# Fitting a nanobody to a bacterial BLUF protein

How does a binder cover greasy side chains while satisfying the polar groups around them? This site on a BLUF domain-containing protein from Erythrobacteraceae posed that problem, with hydrophobic strand and helix surfaces lying among charges and exposed backbone.

The target sequence: MQGSRLHQLVYVSTAAKLDEGDIAAILATAQRRNESQEITGFLLYNGRNFLQLVEGDEARLLNLCARLANDPRHTGMVITSNIAIEERAYPDWTMNLIGWVDDVDTRMARISERIGDRLNNDVQRFVLNFAALN

The starting nanobody: QVQLQESGGGLVQAGGSLRLSCAASGSISSFYFSGWYRQAPGKEREFVAAIFDNGGTNYADSVKGRFTISRDNAKNTVYLQMNSLKPEDTAVYYCAVIGKPKRFESYWGQGTQVTVSS

A model of the two together, with the target as the first chain:
């Protein structure tokens, strides 16, 4: 039965002091790496914290997390969810940076629309709690 | 500022049980998220268990069915009940929380040693 064990993992971290160019570089690196390792997902960045959801083979996701734990572009990384999934929620997103807007009602509507109704209730609530702050 | 006080670690024989506690102090009265992590010597810190503010839980495959995470919001305390302990569960166990004040910030405990003898 053991072919690919797909997992969905969420982490949160505190960003280092980054400018717009740094964010673009992070996204480009993530997209290249994720494509080569069959990882899909999305990234939220609110100017202070990252939240990233990633999907793929569990061993590859754990290796990614080990490398990210030593990445100086952020600190305080906490894995908040690691669950087995039957299919990817975001199969076409190598790494999608979901845009952040200052107005909280507009931001919540946008993030809800982009992530859809594809996450389990606990993970979705956690993502929306992140989106509602600051 | 949140401070975390971990307790409940120790030495136990294989097959035994321990209950870890992580009490938060300072300005926070509840968590958005609480979790337990562990690190064995020479290994990376790994995810063990999580509990969200709505009560939902998630466990690493290696502990599923043996460990139970829970929380008492009134006491700002999260627990890890560890049953059927194995030598490979030997590690320093850390708690982490994401909570108020109004920032999405993580806080970590100092760690508590769990040693499971055969």
């Amino acid at each position: 039965m053991q072919g690919s064990r797909l997992h969905q993992l969420v982490y949160v971290s505190t960003a280092a002091k980054l400018d717009e160019g740094d964010i673009a570089a992070i996204l480009a690196t993530a997209q290249r790496r994720n494509e080569s390792q069959e990882i899909t997902g999305f990234l939220l960045y609110n100017g202070r914290n990252f939240l990233q959801l990633v999907e793929g083979d569990e061993a590859r996701l754990l290796n990614l997390c080990a490398r990210l734990a030593n990445d100086p572009r952020h600190t305080g990384m906490v894995i908040t969810s690691n669950i087995a999934i039957e299919e990817r929620a975001y199969p076409d997103w190598t790494m999608n940076l979901i845009g952040w807007v200052d107005d909280v009602d507009t931001r919540m509507a946008r993030i809800s629309e982009r992530i859809g109704d594809r996450l389990n209730n606990d993970v979705q609530r956690f993502v929306l709690n992140f989106a509602a702050l600051n | 500022q949140v401070q975390l006080q971990e307790s409940g670690g120790g030495l136990v024989q294989a097959g035994g049980s321990l209950r870890l506690s992580c009490a938060a102090s300072g300005s926070i009265s509840s968590f958005y998220f609480s979790g337990w992590y562990r690190q064995a010597p020479g290994k990376e810190r790994e995810f063990v268990a999580a509990i969200f503010d709505n009560g939902g839980t998630n466990y690493a495959d290696s502990v599923k069915g043996r460990f139970t995470i829970s929380r008492d919001n009134a006491k700002n305390t999260v627990y890890l009940q560890m049953n059927s302990l194995k030598p490979e569960d030997t590690a320093v166990y850390y708690c982490a929380v994401i909570g108020k004040p109004k920032r999405f910030e993580s806080y970590w405990g100092q760690g508590t040693q769990v040693t499971v003898s055969s």

Numbering runs sequentially along each chain and follows no antibody scheme. Every structure and effect on binding described here was computed, and none was measured. Each round changed the parent, the best nanobody up to that point.

## Round 1: F33V

We began in CDR1, where F33 lay against target V78, T80 and F126. Replacing it with valine was computed to be favorable, and this variant became the parent.

Valine kept target T80 and F126 but let go of V78. Elsewhere, binder N58 gained a hydrogen bond to the target T80 backbone, and binder D61 one to target H7. The smaller side chain may have let the surfaces settle together.

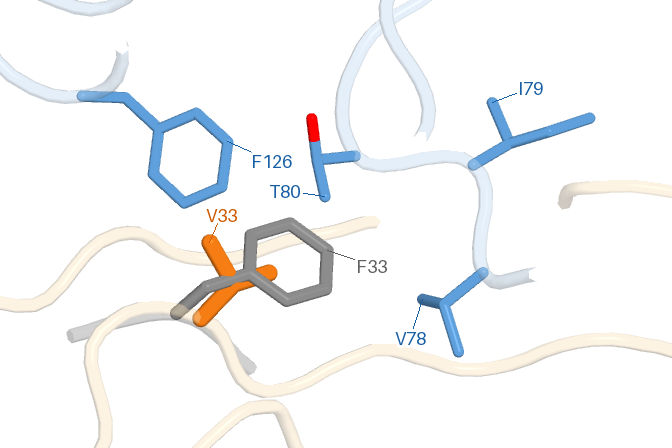
F33V beside target V78, I79, T80 and F126, with the old side chain gray, the new one orange and target residues blue. Only one of the repeated predictions is pictured each time, with dashes for its possible hydrogen bonds; the text counts only contacts that most of the models share.

## Round 2: V33L + N58L + R103D

V33 touched target T80 and F126, N58 in CDR2 hydrogen-bonded to the backbone of target T80 and N82, and R103 in CDR3 sat against target R48. The modelled interface deteriorated sharply.

L33 kept valine's partners, while L58 and D103 only grazed the target. A leucine side chain cannot hydrogen-bond, so losing those backbone links was a plausible cost.

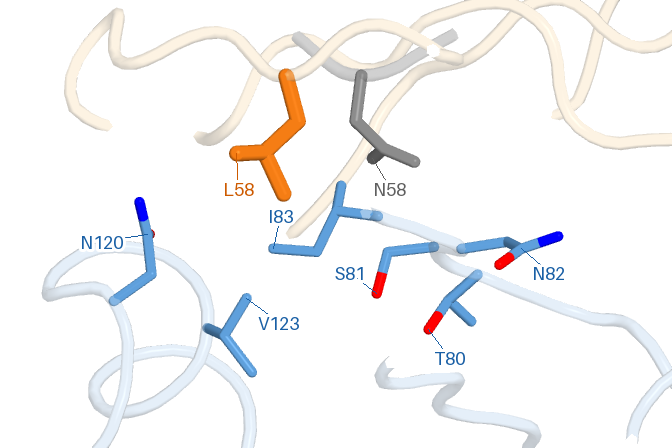
N58L near target T80, S81, N82 and I83.

## Round 3: N58P + R103K + F104L

Alongside N58's backbone bonds and R103's contact with target R48, this round altered F104, which nestled among target V12, N49, F126, N129, F130 and L133. The variant was far less likely to bind, by the model.

No reliable binding geometry emerged. Removing both an amide and an aromatic ring could explain that, though the changes could not be separated.

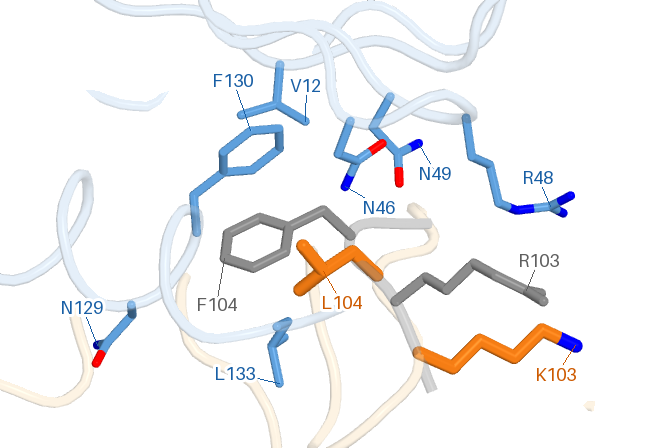
F104L + R103K laid onto the parent's pose, near target V12, R48, N49, F130 and L133.

## Round 4: G56N + T57R + R103A

G56 and T57 in CDR2 only brushed target D122, while R103 faced target R48. Together, the changes were predicted to diminish binding greatly.

N56 gained a hydrogen bond to target D122, R57 found no stable partner, and A103 made only faint contact. Those contacts did not explain so large a loss.

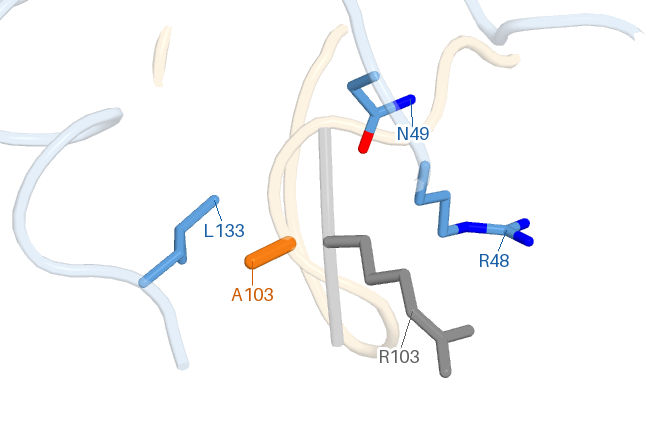
R103A near target R48, N49 and L133.

## Round 5: F104N

Here only F104 changed, exchanging the ring beside target V12, F126, F130 and L133 for a small amide. The result was expected to be a much weaker binder.

The model could not place it confidently. Asparagine was probably too small and polar to cover that hydrophobic patch.

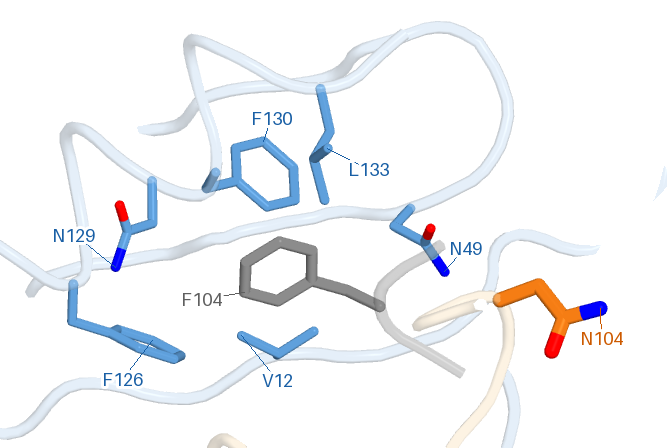
F104N laid onto the parent's pose, near target V12, F126, F130 and L133.

## Round 6: F104R

What about a long, charged side chain in place of the same ring, against the same target patch? Arginine was computed to be strongly unfavorable.

Again, no dependable pose appeared. Taken with asparagine, this suggested that the patch needed nonpolar surface, and that size alone would not do.

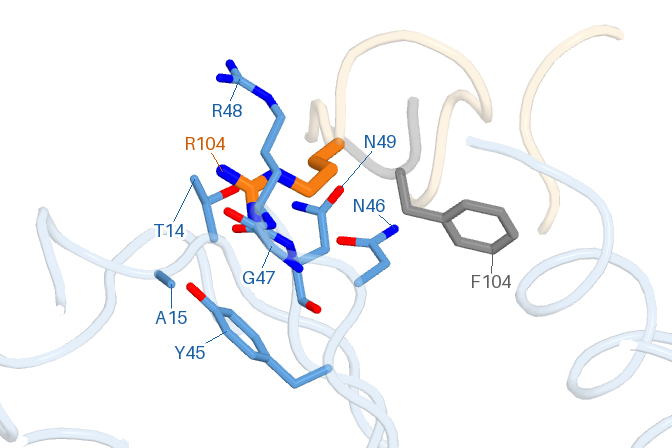
F104R laid onto the parent's pose, near target T14, Y45, R48 and N49.

## Round 7: V33F + R103S + E105P

V33 touched target T80 and F126, and R103 touched target R48. E105 formed a salt bridge with that arginine and a hydrogen bond with target T14. The modelled interface deteriorated severely.

S103 stayed against target R48, but P105 had no lasting contact, and with F33 restored, the hydrogen bonds gained in round 1 disappeared. Both the returning bulk and the missing acid may have contributed.

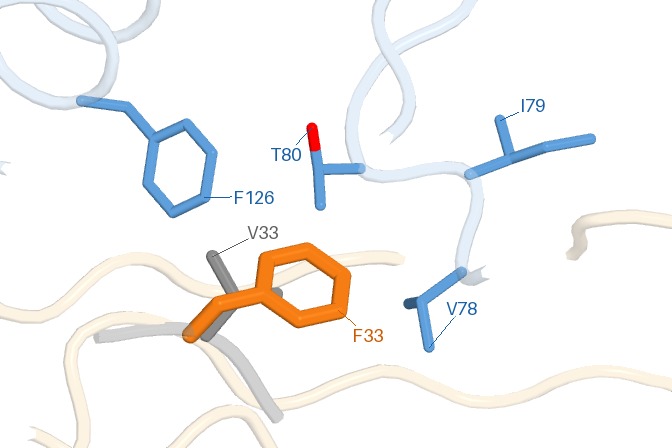
V33F beside target V78, I79, T80 and F126.

## Round 8: R103D

R103 held its positive charge close to that of target R48, and this change alone reversed it. Predicted binding was essentially unchanged, so the parent stayed.

D103 formed no salt bridge and merely skimmed target L133. The arginine thus seemed dispensable, which pointed to V33L, N58L or both as the trouble in round 2.

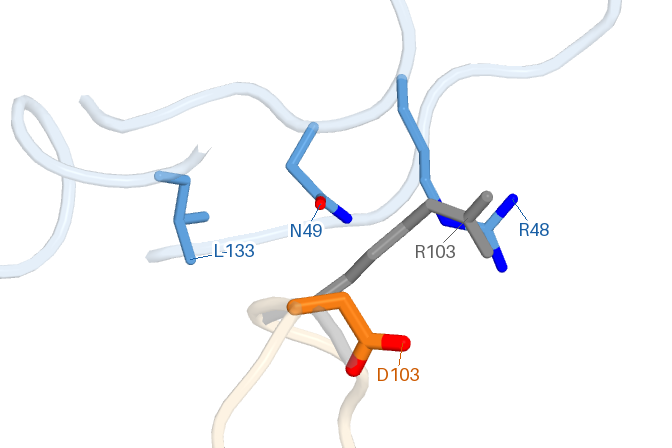
R103D near target R48, N49 and L133.

## Round 9: Y32F + F104M + S106P

Y32 in CDR1 rested on target F126, N129 and L133, F104 covered the hydrophobic patch, and S106 hydrogen-bonded to the target G76 backbone. This combination was less likely to bind, by the model.

F32 kept its neighbors. M104 still reached the target helix but lost V12 and N49, and P106 touched target G76 and V78 without the hydrogen bond. Either loss might have mattered.

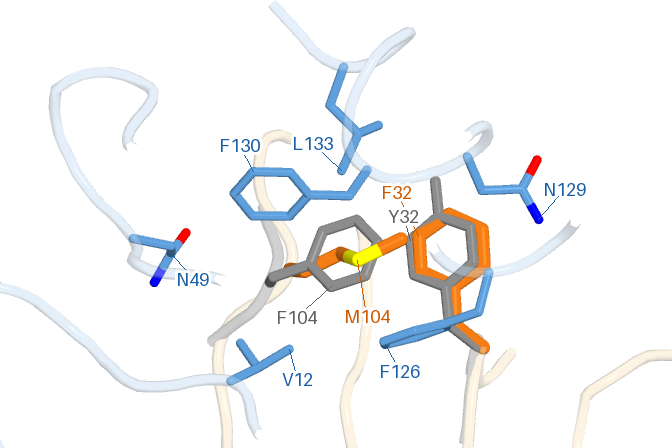
F104M + Y32F near target V12, N49, F126, N129, F130 and L133.

## Round 10: A50L + G56D + T57K

These CDR2 positions hardly met the target: A50 lay near its T80, and G56 and T57 near its D122. Changing them was predicted to diminish binding drastically.

No trustworthy complex resulted. Leucine may have crowded the target strand, or the new aspartate may have repelled target D122.

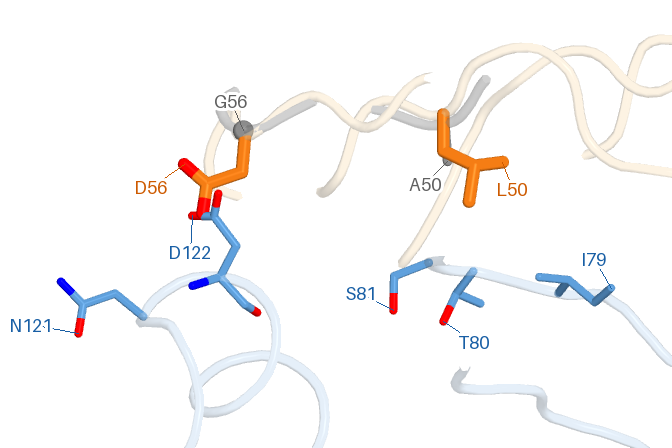
A50L + G56D laid onto the parent's pose, near target I79, T80, S81 and D122.

## Round 11: G56H

G56, in glancing contact with target D122, now became histidine on its own. The variant was expected to be a weaker binder.

Yet H56 leaned against target D122 and hydrogen-bonded to it, much as N56 had. The contacts offered no explanation; perhaps the loop needed glycine's backbone freedom.

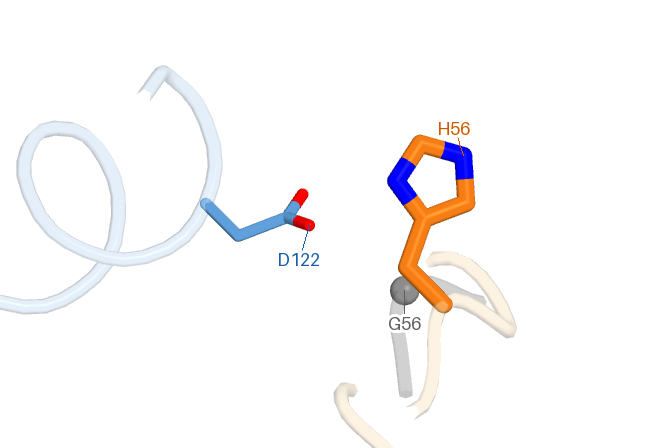
G56H beside target D122.

## Round 12: F52L + R103G + E105D

F52 in CDR2 lay against target D122 and F126, R103 against target R48, and E105 bonded to target T14 and R48. The set was computed to be unfavorable.

L52 and D105 kept those partners, D105 added a hydrogen bond to target N49, and G103 made little contact. However, binder K102 now pressed against target R48. That repulsion, or the lost ring at 52, may have been responsible.

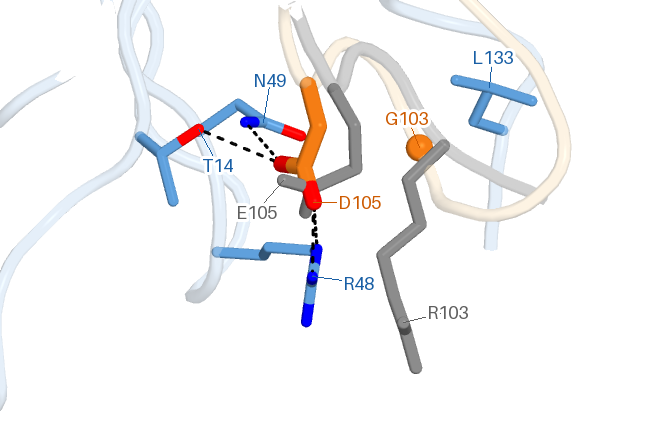
E105D + R103G near target T14, R48, N49 and L133.

## Round 13: Y59H + I98V + R103S

Y59 in CDR2 grazed target N82, I98 in CDR3 touched target V12 and V78, and R103 adjoined target R48. The modelled interface improved, and all three changes passed into the new parent.

H59 and V98 kept the same partners, while S103 lay only lightly against target R48 and L133. Relief of charge repulsion was possible, but R103D had removed the same positive charge without benefit, so no single change could be credited.

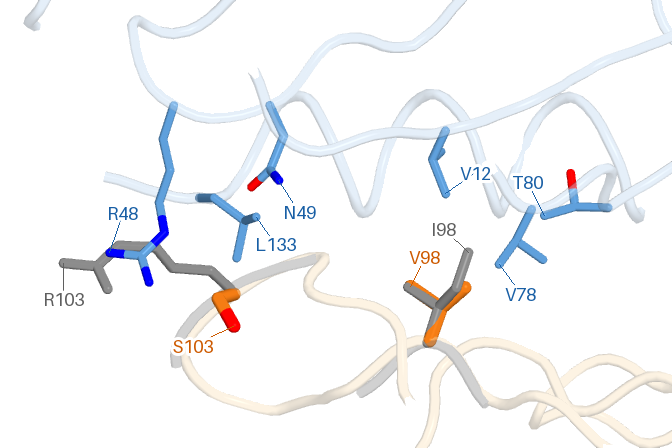
I98V + R103S near target V12, R48, V78 and L133.

## Round 14: Y32F + F52Y + S103G

In this parent, Y32 touched target F126 and N129, F52 touched target D122 and F126, and S103 was scarcely engaged. The variant was about as likely to bind, by the model, and was not kept.

Both rings held their partners, and G103 remained peripheral. Y52 added a hydrogen bond to the target T80 backbone, but binder N58 lost contact with target S81 and I83, possibly offsetting it.

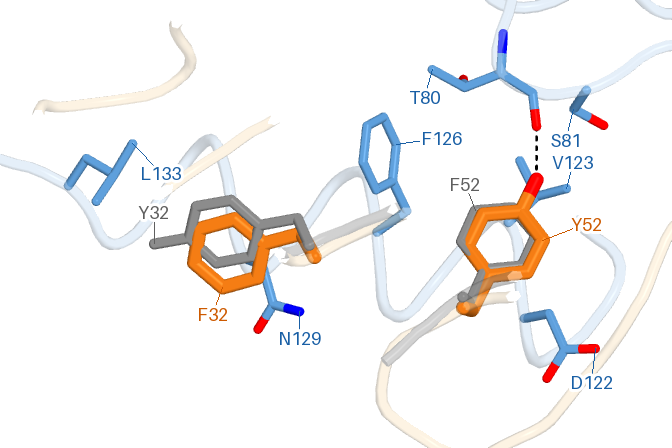
F52Y + Y32F near target T80, D122, F126 and N129.

## Round 15: F52V + D53W + N58W

This round replaced F52's ring against target D122 and F126, D53's salt bridge to target R125, and N58's bonds to the target backbone. A much weaker binder was expected.

The model found no convincing arrangement. CDR2 had probably surrendered too much polar pairing while taking on bulky tryptophans.

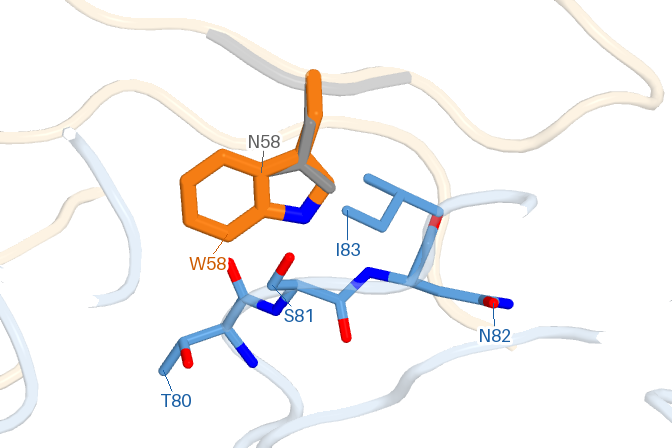
N58W laid onto the parent's pose, near target T80, S81, N82 and I83.

## Round 16: A50Y + D53E + G56K

A50 and G56 made only marginal contact with target T80 and D122, respectively, and D53 paired with target R125. The changes were computed to be highly unfavorable.

The pose was too uncertain to interpret. Since glutamate preserved the charge, added bulk at 50 or the loss of G56 seemed likelier causes, echoing round 10.

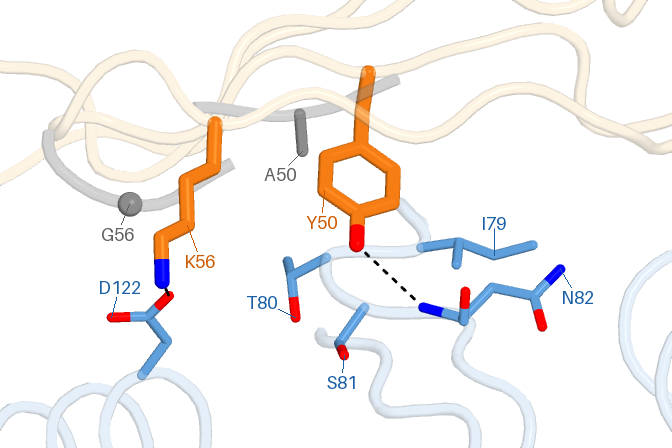
A50Y + G56K near target I79, T80, S81 and D122.

## Round 17: F52Y

F52, against target D122 and F126, gained a hydroxyl with no accompanying change. The modelled interface held about level, and the parent stayed.

Y52 kept both contacts and again hydrogen-bonded to the target T80 backbone. That bond may only have repaid the cost of stripping water from the hydroxyl.

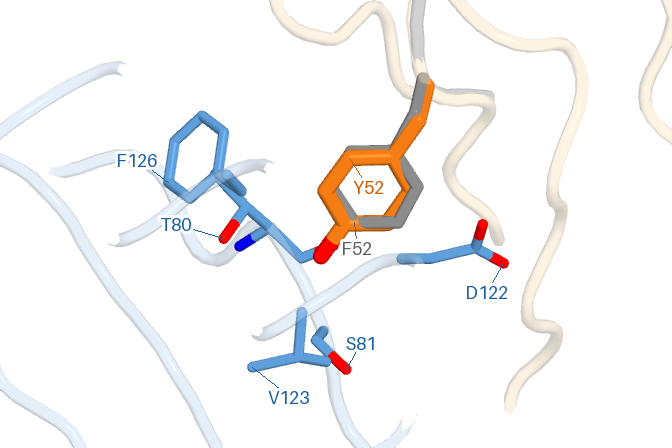
F52Y near target T80, S81, D122 and F126.

## What the predictions favor

The best design came from round 13, carried F33V + Y59H + I98V + R103S, and was expected to be a stronger binder than the starting nanobody.

Its sequence: QVQLQESGGGLVQAGGSLRLSCAASGSISSFYVSGWYRQAPGKEREFVAAIFDNGGTNHADSVKGRFTISRDNAKNTVYLQMNSLKPEDTAVYYCAVVGKPKSFESYWGQGTQVTVSS

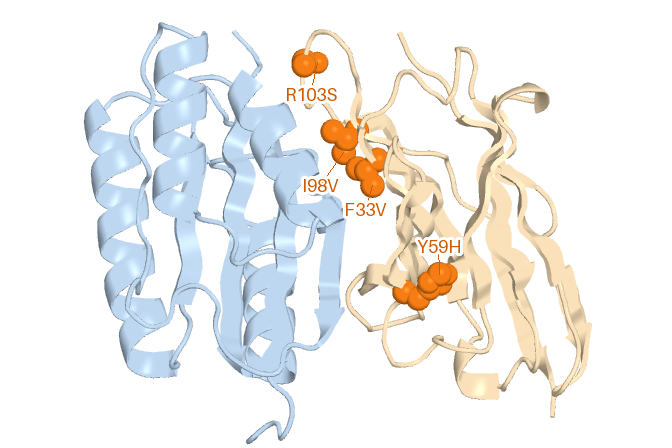
The final complex, with the target pale blue, the binder pale orange and side chains that differ from the start as orange spheres.

The predictions favored a hydrophobic center: binder F104 against target F126, F130 and L133, flanked by compact V33 and V98 and an aromatic ring, phenylalanine or tyrosine, at 52. Framework Y37, F47 and W108, never varied, covered the strand around target V78 and I79.

Around that center, the best models kept specific polar pairs: binder N58 and S106 with target backbone, binder D53 with target R125, and binder E105 with target R48. These binder residues were changed only in combinations, so their individual worth remained uncertain. Position 103 did not need its arginine.

The predictions argued against polar residues at 104, phenylalanine at 33, replacing G56 and, more tentatively, bulk at 50. For this target, they favored preserving the snug fit over adding side chains to gain another hydrogen bond.